# A nanobody against a fructose-specific phosphotransferase IIA component

The binder covers a largely helical surface and the adjoining loops, a mix of hydrophobic, polar and charged side chains. The target is the fructose-specific phosphotransferase enzyme IIA component from unclassified Erysipelotrichaceae, possibly just one domain of it.

Target sequence: MYEIVIASHGPMAEGMKKSVGMFSDKTDHIHTICLDEQGIDAFEKSVAALIQVIRNEHTLVLCDIGFATPFNVFARHMEDFNKDIEIIAGVNLPALLEAVILQEQATVAQVADNLKHTIQAVSLREQLAANGRSDDE

Starting nanobody: EVQLVESGGGLVQAGESLRLSCAASGSIFNVLMEGWYRQPPGKQREGVAAITFDGSITYAESVKGRFAISKANAKNTVYLQMNSLRPEDTAVYYCKVLIQKKEYWGQGTQVTVSS

In silico complex, binder last:
Amino acid sequence: MYEIVIASHGPMAEGMKKSVGMFSDKTDHIHTICLDEQGIDAFEKSVAALIQVIRNEHTLVLCDIGFATPFNVFARHMEDFNKDIEIIAGVNLPALLEAVILQEQATVAQVADNLKHTIQAVSLREQLAANGRSDDE
Amino acid sequence: EVQLVESGGGLVQAGESLRLSCAASGSIFNVLMEGWYRQPPGKQREGVAAITFDGSITYAESVKGRFAISKANAKNTVYLQMNSLRPEDTAVYYCKVLIQKKEYWGQGTQVTVSS
């Protein structure tokens, strides 16, 4: 069991939590933090406050953009967590859905490893080219 | 409505293999996860293996390297290949299918591993 944090520029994190709610009622362990016009100092205070609530839980942090402010703030605060933390950027709705589905049965490390593959884009043209090979047996 | 039927359980000796099957019937669409769970004698049900909608697979640490989950979409069937069985693998094994907010469970199949 791990907590999920979605961190984004603007309200993307809130939108993703609402969207995954179309697939699952189990959203009580999803936290959102948005960097907005209040700026970086307000964002960092919000991150520090959230950490005080969840620091004793395993944590998966899903960021919009790698090495941007939301990602870097969580990276600087990794040592404030008392249990395992994984920080993944470039997230999309499939990645959040995977994390929610596995929340009660996989470790945060297992899910983070899976997400590297789940975040990948799907191209219809490439899918049509691959249909000449059977993947069902 | 979806119905799941497990098969392939039985009594085996330690070190042997079994293959469990879970056949699904009914309206199957938008499957988010297919998985195997087990309930050892006197213990709570625990996760064993799962395949998510993206094809990602997870295993419990206690079975990693010995068990393999797979599926045949044309048959609406999920398999659990259990190799190098140990007495602690003794349990009732259940399949589960998650379809958007709804969980479906099979009736269970007994696996007993003697030393």

All structures here are computed, and the effect of each substitution is inferred from the modelled interface rather than measured. Numbering runs sequentially along each chain instead of following an antibody scheme. Each round alters the reference, the best design so far, and is compared with it.

## CDR2 on the helices, CDR3 at the loop

Does p.Asp54Thr/p.Thr58Val rate as positive, negative or null for affinity? Positive, by prediction, and both substitutions enter the reference. In CDR2, Asp54 hydrogen-bonds to target Thr118, whereas Thr54 rests against that residue and hydrogen-bonds to target Glu98. Binder Thr58 only grazes target Leu102 and Asn114, while Val58 packs against Leu102. Removing a negative charge near Glu98 and offering Leu102 a nonpolar partner could both help, but their shares cannot be separated.

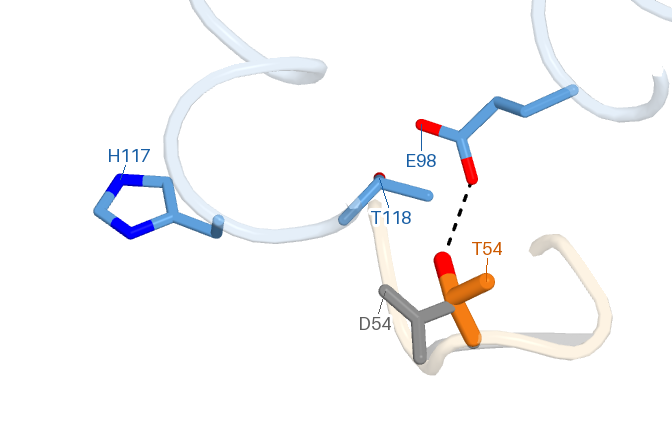
Position 54 in p.Asp54Thr, with the old side chain gray, the new one orange, and target Glu98, His117 and Thr118 blue. These views use one predicted model apiece and draw its polar contacts as dashes; only those that persist from model to model count as bonds in the text.

Does p.Val58Leu/p.Lys101Phe help or hurt? It hurts badly in the prediction, and the reference stays. Binder Lys101, in CDR3, lies along the target loop from Met22 to Asp25, hydrogen-bonding to the Gly21 backbone and forming a salt bridge with Asp25. A phenylalanine side chain can make neither bond, and leucine may be too long for Val58's place on Leu102. The variant cannot be placed reliably on the target, so both explanations are conjecture.

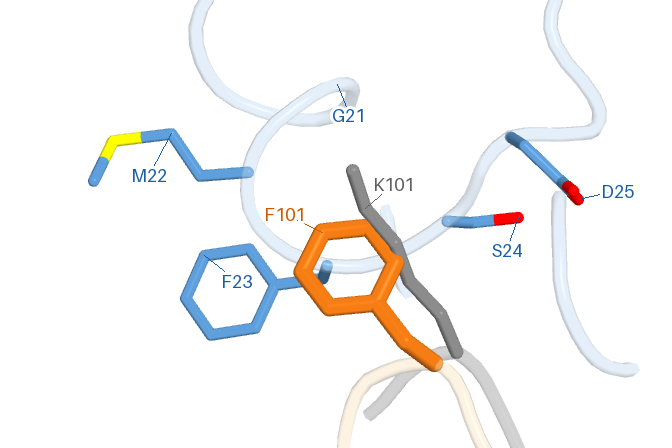
The p.Lys101Phe substitution beside target Gly21, Met22, Phe23, Ser24 and Asp25.

Is the p.Phe53Met variant a stronger or weaker binder than the reference? Weaker, as modelled, so it is set aside. The ring of Phe53 in CDR2 spans target Pro94, Leu97, Glu98 and Ile101. Methionine retains only Leu97, suggesting that a slim, flexible chain cannot cover this patch as a broad ring does.

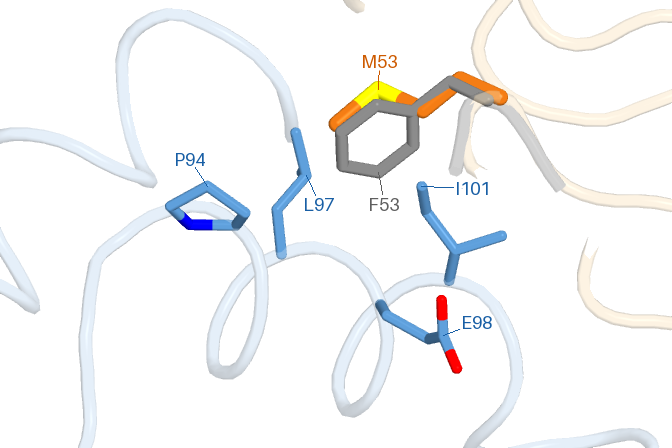
The p.Phe53Met substitution among target Pro94, Leu97, Glu98 and Ile101.

Is p.Phe53Leu positive, negative or null for affinity? Strongly negative, according to the prediction, and Phe53 remains. No dependable binding arrangement emerges, so leucine's contacts are unknown. Since both hydrophobic replacements fall short, the patch around target Pro94 and Leu97 probably needs the ring's reach and flat shape as well as its nonpolar character.

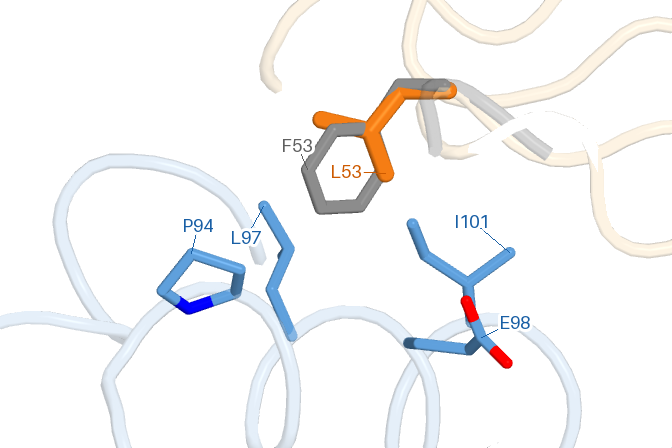
The p.Phe53Leu substitution with target Pro94, Leu97, Glu98 and Ile101.

## CDR1 and the contacts around Phe23 and Glu98

Will p.Asn30Gly/p.Met33Leu help or hurt? It is predicted to help, and the pair is carried forward. Both positions are in CDR1. Position 30 has no lasting target contact either way, and Leu33, like Met33, only brushes target Ile101, Leu102 and Gln105. The contacts do not explain the gain, though glycine's backbone freedom or leucine's more compact shape might settle the loop.

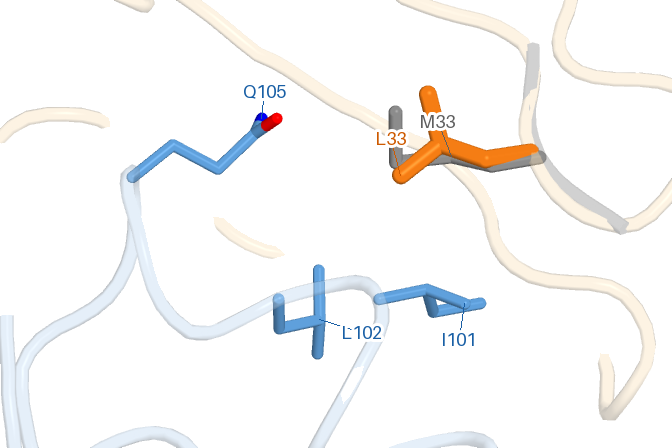
The p.Met33Leu substitution near target Ile101, Leu102 and Gln105.

Does p.Val31Ala make a stronger or weaker binder? Neither: it is computed to be about on par with the reference, which keeps Val31. This CDR1 position makes no consistent contact as valine or alanine. Its neighbour Leu32 loses a contact with target Leu97, apparently at little cost.

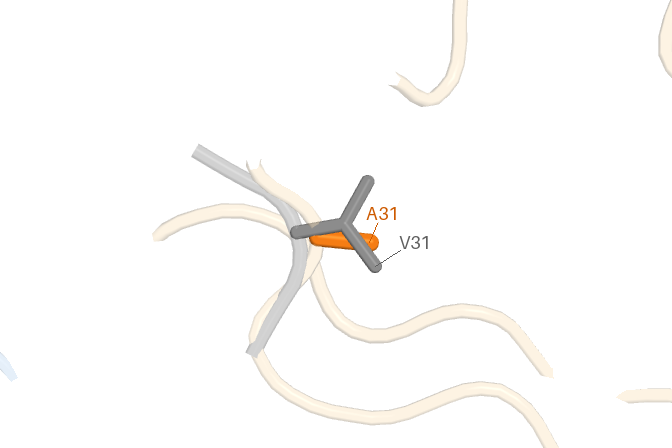
The p.Val31Ala substitution, with no target residue close enough to draw.

How does p.Gln100Pro rate for affinity: positive, negative or null? Positive, the prediction says, and this variant becomes the reference. In CDR3, Gln100 hardly reaches target Phe23, whereas Pro100 packs against it. Binder Lys101 also trades its packing on target Phe23 and Ser24 for a backbone-to-backbone hydrogen bond with Phe23. Proline plausibly supplies a nonpolar surface while holding CDR3 in a shape suited to that bond.

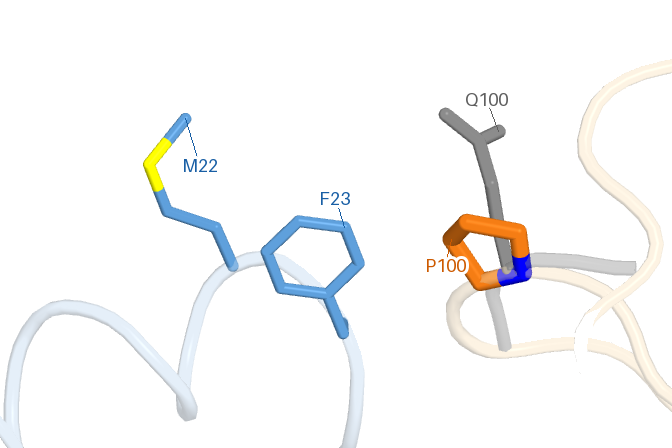
The p.Gln100Pro substitution next to target Met22 and Phe23.

Does p.Val31Ala/p.Thr52Ala help or hurt? Neither, as computed, and the reference is unchanged. Position 31 again stays clear of the target. Thr52 in CDR2 hydrogen-bonds to target Glu98 and packs against Glu98, Ile101 and Leu102, while Ala52 merely skims Glu98 and Ile101. Binder Phe53 also loses its contact with Glu98. Thr52's interactions therefore seem dispensable here, perhaps because Thr54 also provides a partner for Glu98.

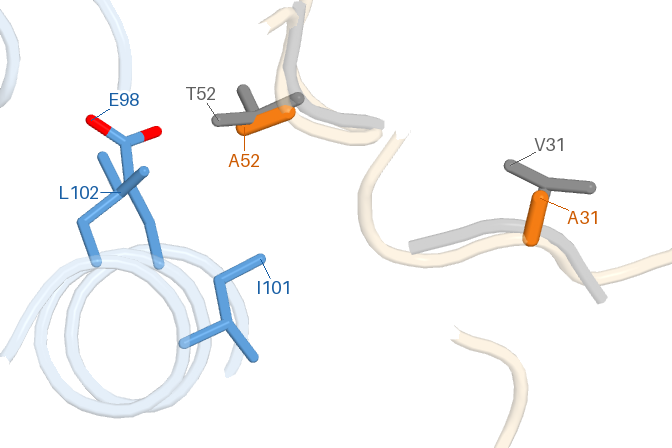
The p.Val31Ala/p.Thr52Ala substitutions, with target Glu98, Ile101 and Leu102.

Is the p.Ile28Leu/p.Phe29Ile variant stronger or weaker than the reference? Its predicted binding is about the same, so neither substitution is kept. These CDR1 positions make no sustained target contact before or after. Exchanging hydrophobic residues away from the interface seems to matter little.

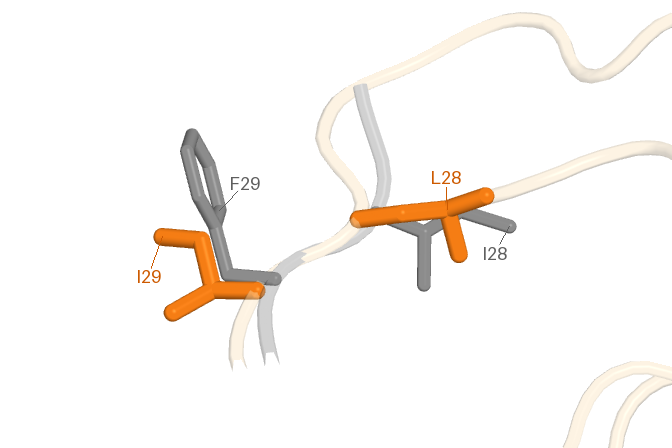
The p.Ile28Leu/p.Phe29Ile substitutions, with no target residue near enough to show.

## CDR1 over the target's Ile101

Would p.Leu32Thr/p.Leu33Arg be positive, negative or null for affinity? Sharply negative in the prediction, so both leucines stay. Binder Leu32 touches both Phe23 and Ile101 of the target, but the smaller Thr32 keeps only Ile101. Arg33 preserves the packing on Ile101 that Leu33 makes in the current reference and adds a hydrogen bond to target Gln105. That bond does not rescue the pair, possibly because Phe23 loses cover or because a charge now sits beside a hydrophobic patch.

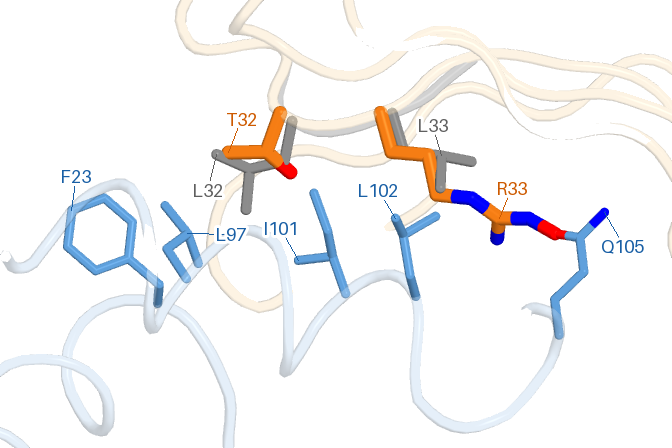
The p.Leu32Thr/p.Leu33Arg substitutions facing target Phe23, Leu97, Ile101, Leu102 and Gln105.

Does p.Leu33Pro help or hurt? It is expected to hurt severely and is dropped. Leu33 lies against target Ile101, but with proline the binder finds no convincing placement. Proline shortens the side chain, removes a backbone hydrogen-bond donor and restricts the main chain, any of which could disturb this end of CDR1.

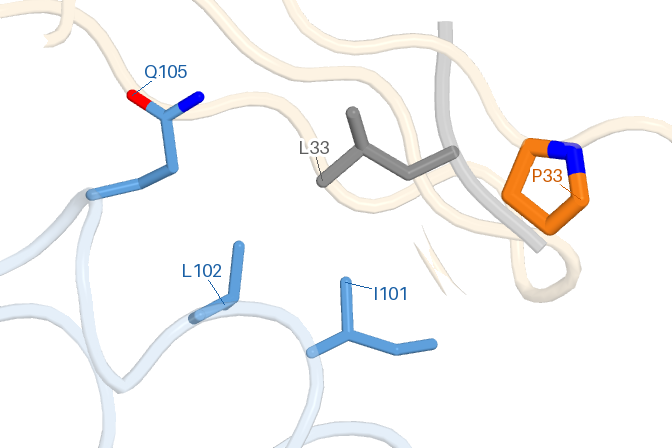
The p.Leu33Pro substitution beside target Ile101, Leu102 and Gln105.

Is p.Leu33Val/p.Glu103Leu a stronger or weaker binder? Much weaker, by prediction, and the reference holds. The shorter Val33 only just reaches target Ile101. In CDR3, Glu103 forms a salt bridge with target Lys26, whereas Leu103 has no stable contact. Nonpolar packing and a charge pair are eroded together, so either or both may account for the drop.

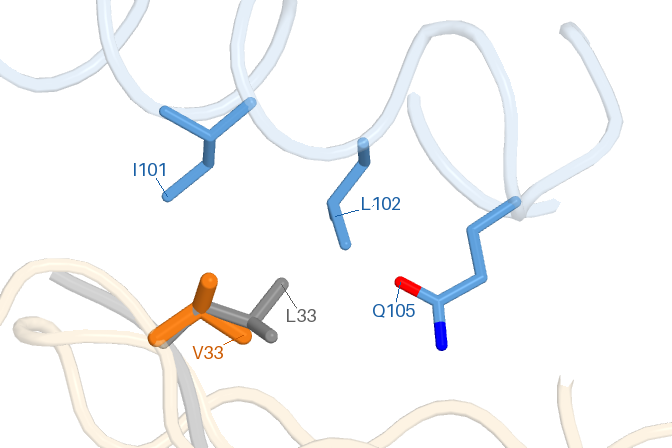
The p.Leu33Val substitution near target Ile101, Leu102 and Gln105.

## The Glu98 region and the Gly21–Lys26 segment

Does p.Thr54Ser/p.Pro100Glu come out positive, negative or null for affinity? Negative, as modelled, and it is not adopted. Binder Ser54 hydrogen-bonds to target Glu98 and Thr118 but lacks threonine's packing on Glu98. Binder Glu100 scarcely touches target Phe23, and Lys101 gives up its backbone bond to Phe23, returning to its earlier packing on Phe23 and Ser24. This reversal of the Pro100 arrangement is a plausible cause, although losing threonine's methyl group may contribute.

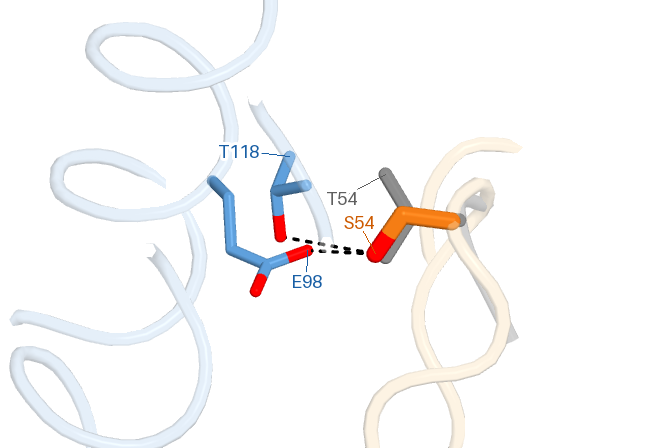
The p.Thr54Ser substitution with target Glu98 and Thr118.

Will p.Leu32Asp/p.Tyr59Glu help or hurt? It hurts greatly in the prediction, leaving the reference in place. No trustworthy complex is obtained. Aspartate puts a charge where Leu32 meets target Phe23 and Ile101, probably a poor match. Tyr59, in CDR2, hydrogen-bonds to target Gln110 through its backbone, which glutamate could in principle still do, but its ring may have a structural role.

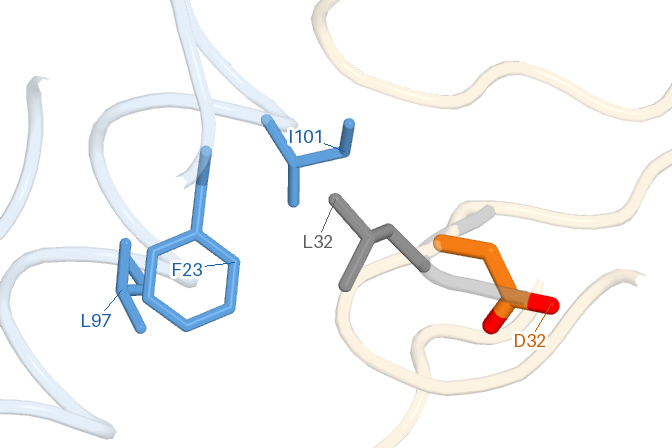
The p.Leu32Asp substitution facing target Phe23, Leu97 and Ile101.

Is the p.Thr54Phe/p.Lys101Glu variant stronger or weaker? Far weaker, as computed, so it is discarded. Phe54 gives up the hydrogen bond to target Glu98 and packs on Pro94, Leu97, Glu98 and Thr118. Binder Phe53 loses Pro94, Leu97 and Glu98, as though displaced by the new ring, while binder Ser56 gains a hydrogen bond to target Asn114. Binder Glu101 keeps none of lysine's contacts and may be repelled by target Asp25. With both regions disrupted, neither substitution can be singled out.

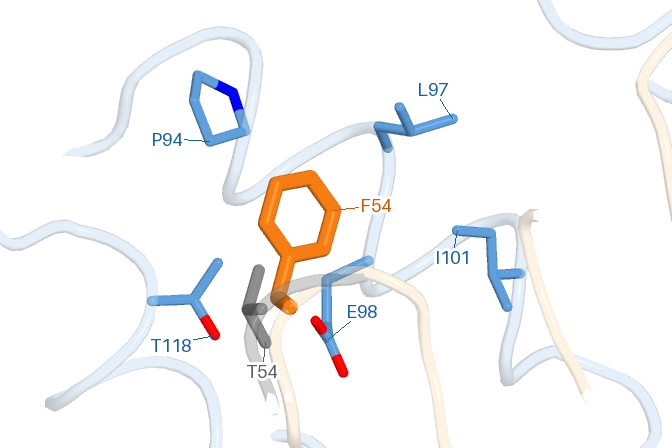
The p.Thr54Phe substitution among target Pro94, Leu97, Glu98, Ile101 and Thr118.

Is p.Thr52Asn positive, negative or null for affinity? Heavily negative, by prediction, and Thr52 stays. Asn52 still bonds to and packs against target Glu98 but loses Ile101 and Leu102, and binder Thr54 loses both its hydrogen bond and its packing with Glu98. Alanine also gives up packing at position 52 and is tolerated, so the likelier problem is that the larger, polar amide crowds the site and displaces Thr54.

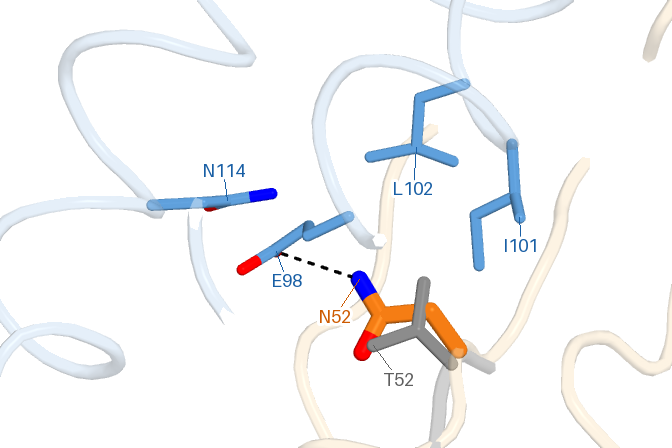
The p.Thr52Asn substitution with target Glu98, Ile101, Leu102 and Asn114.

Does p.Lys101Val help or hurt? It is predicted to hurt, and lysine is retained. Val101 keeps the backbone bond to target Phe23 and packs against that residue, but loses the Gly21 hydrogen bond, the Met22 contact and the Asp25 salt bridge. The salt bridge between binder Glu103 and target Lys26 also disappears. Because this substitution stands alone, it is the clearest sign that the loop favors lysine's length and positive charge.

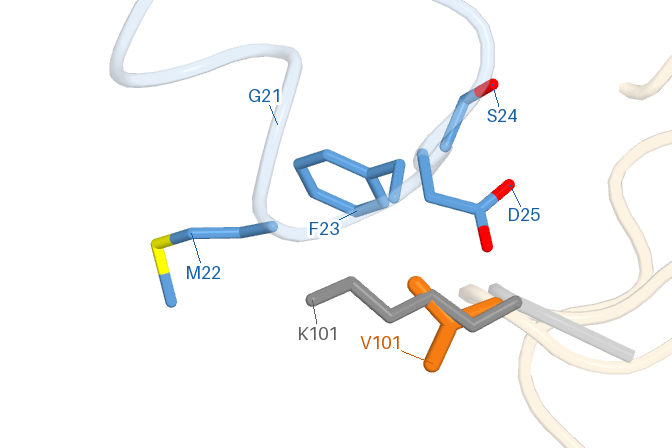
The p.Lys101Val substitution beside target Gly21, Met22, Phe23, Ser24 and Asp25.

## The whole interface

The best design carries p.Asn30Gly/p.Met33Leu/p.Asp54Thr/p.Thr58Val/p.Gln100Pro. It is predicted to bind far better than the starting nanobody, although confidence in its modelled interface is only moderate.

Final nanobody: EVQLVESGGGLVQAGESLRLSCAASGSIFGVLLEGWYRQPPGKQREGVAAITFTGSIVYAESVKGRFAISKANAKNTVYLQMNSLRPEDTAVYYCKVLIPKKEYWGQGTQVTVSS

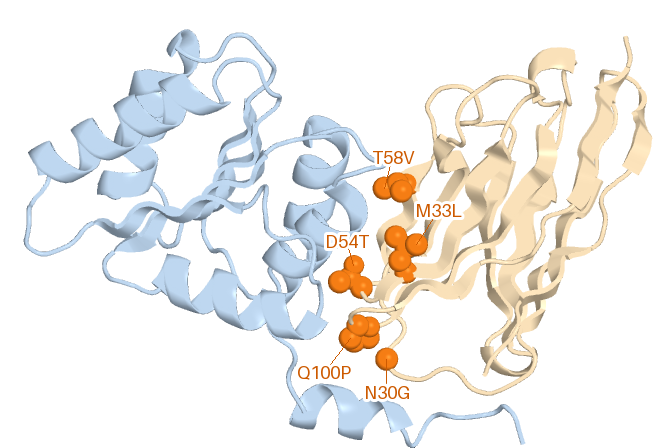
The final complex, with the target pale blue, the binder pale orange, and side chains that differ from the start as orange spheres.

On the target's hydrophobic patch of Phe23, Pro94, Leu97, Ile101 and Leu102, the predictions favor nonpolar side chains of matching shape. The best supported is an aromatic ring at binder position 53. Leucines at 32 and 33 and valine at 58 complete the cover, though the evidence for them comes mostly from paired substitutions.

Around target Glu98, they favor small, uncharged residues: threonine at binder position 54, and threonine or alanine at 52. Along the target's Gly21–Lys26 segment, they favor proline at binder position 100 and lysine at 101, with Glu103 opposite Lys26. Binder Tyr37 and the Tyr59 backbone add hydrogen bonds to target Gln105 and Gln110, but their importance is not tested in isolation.

The predictions argue against replacing Phe53 with methionine or leucine, placing proline at 33 or asparagine at 52, and removing the charge of Lys101. Less directly, they discourage charged residues at 32 and 33 and a bulky ring at 54. Conservative changes at 28, 29 and 31 appear to offer little either way.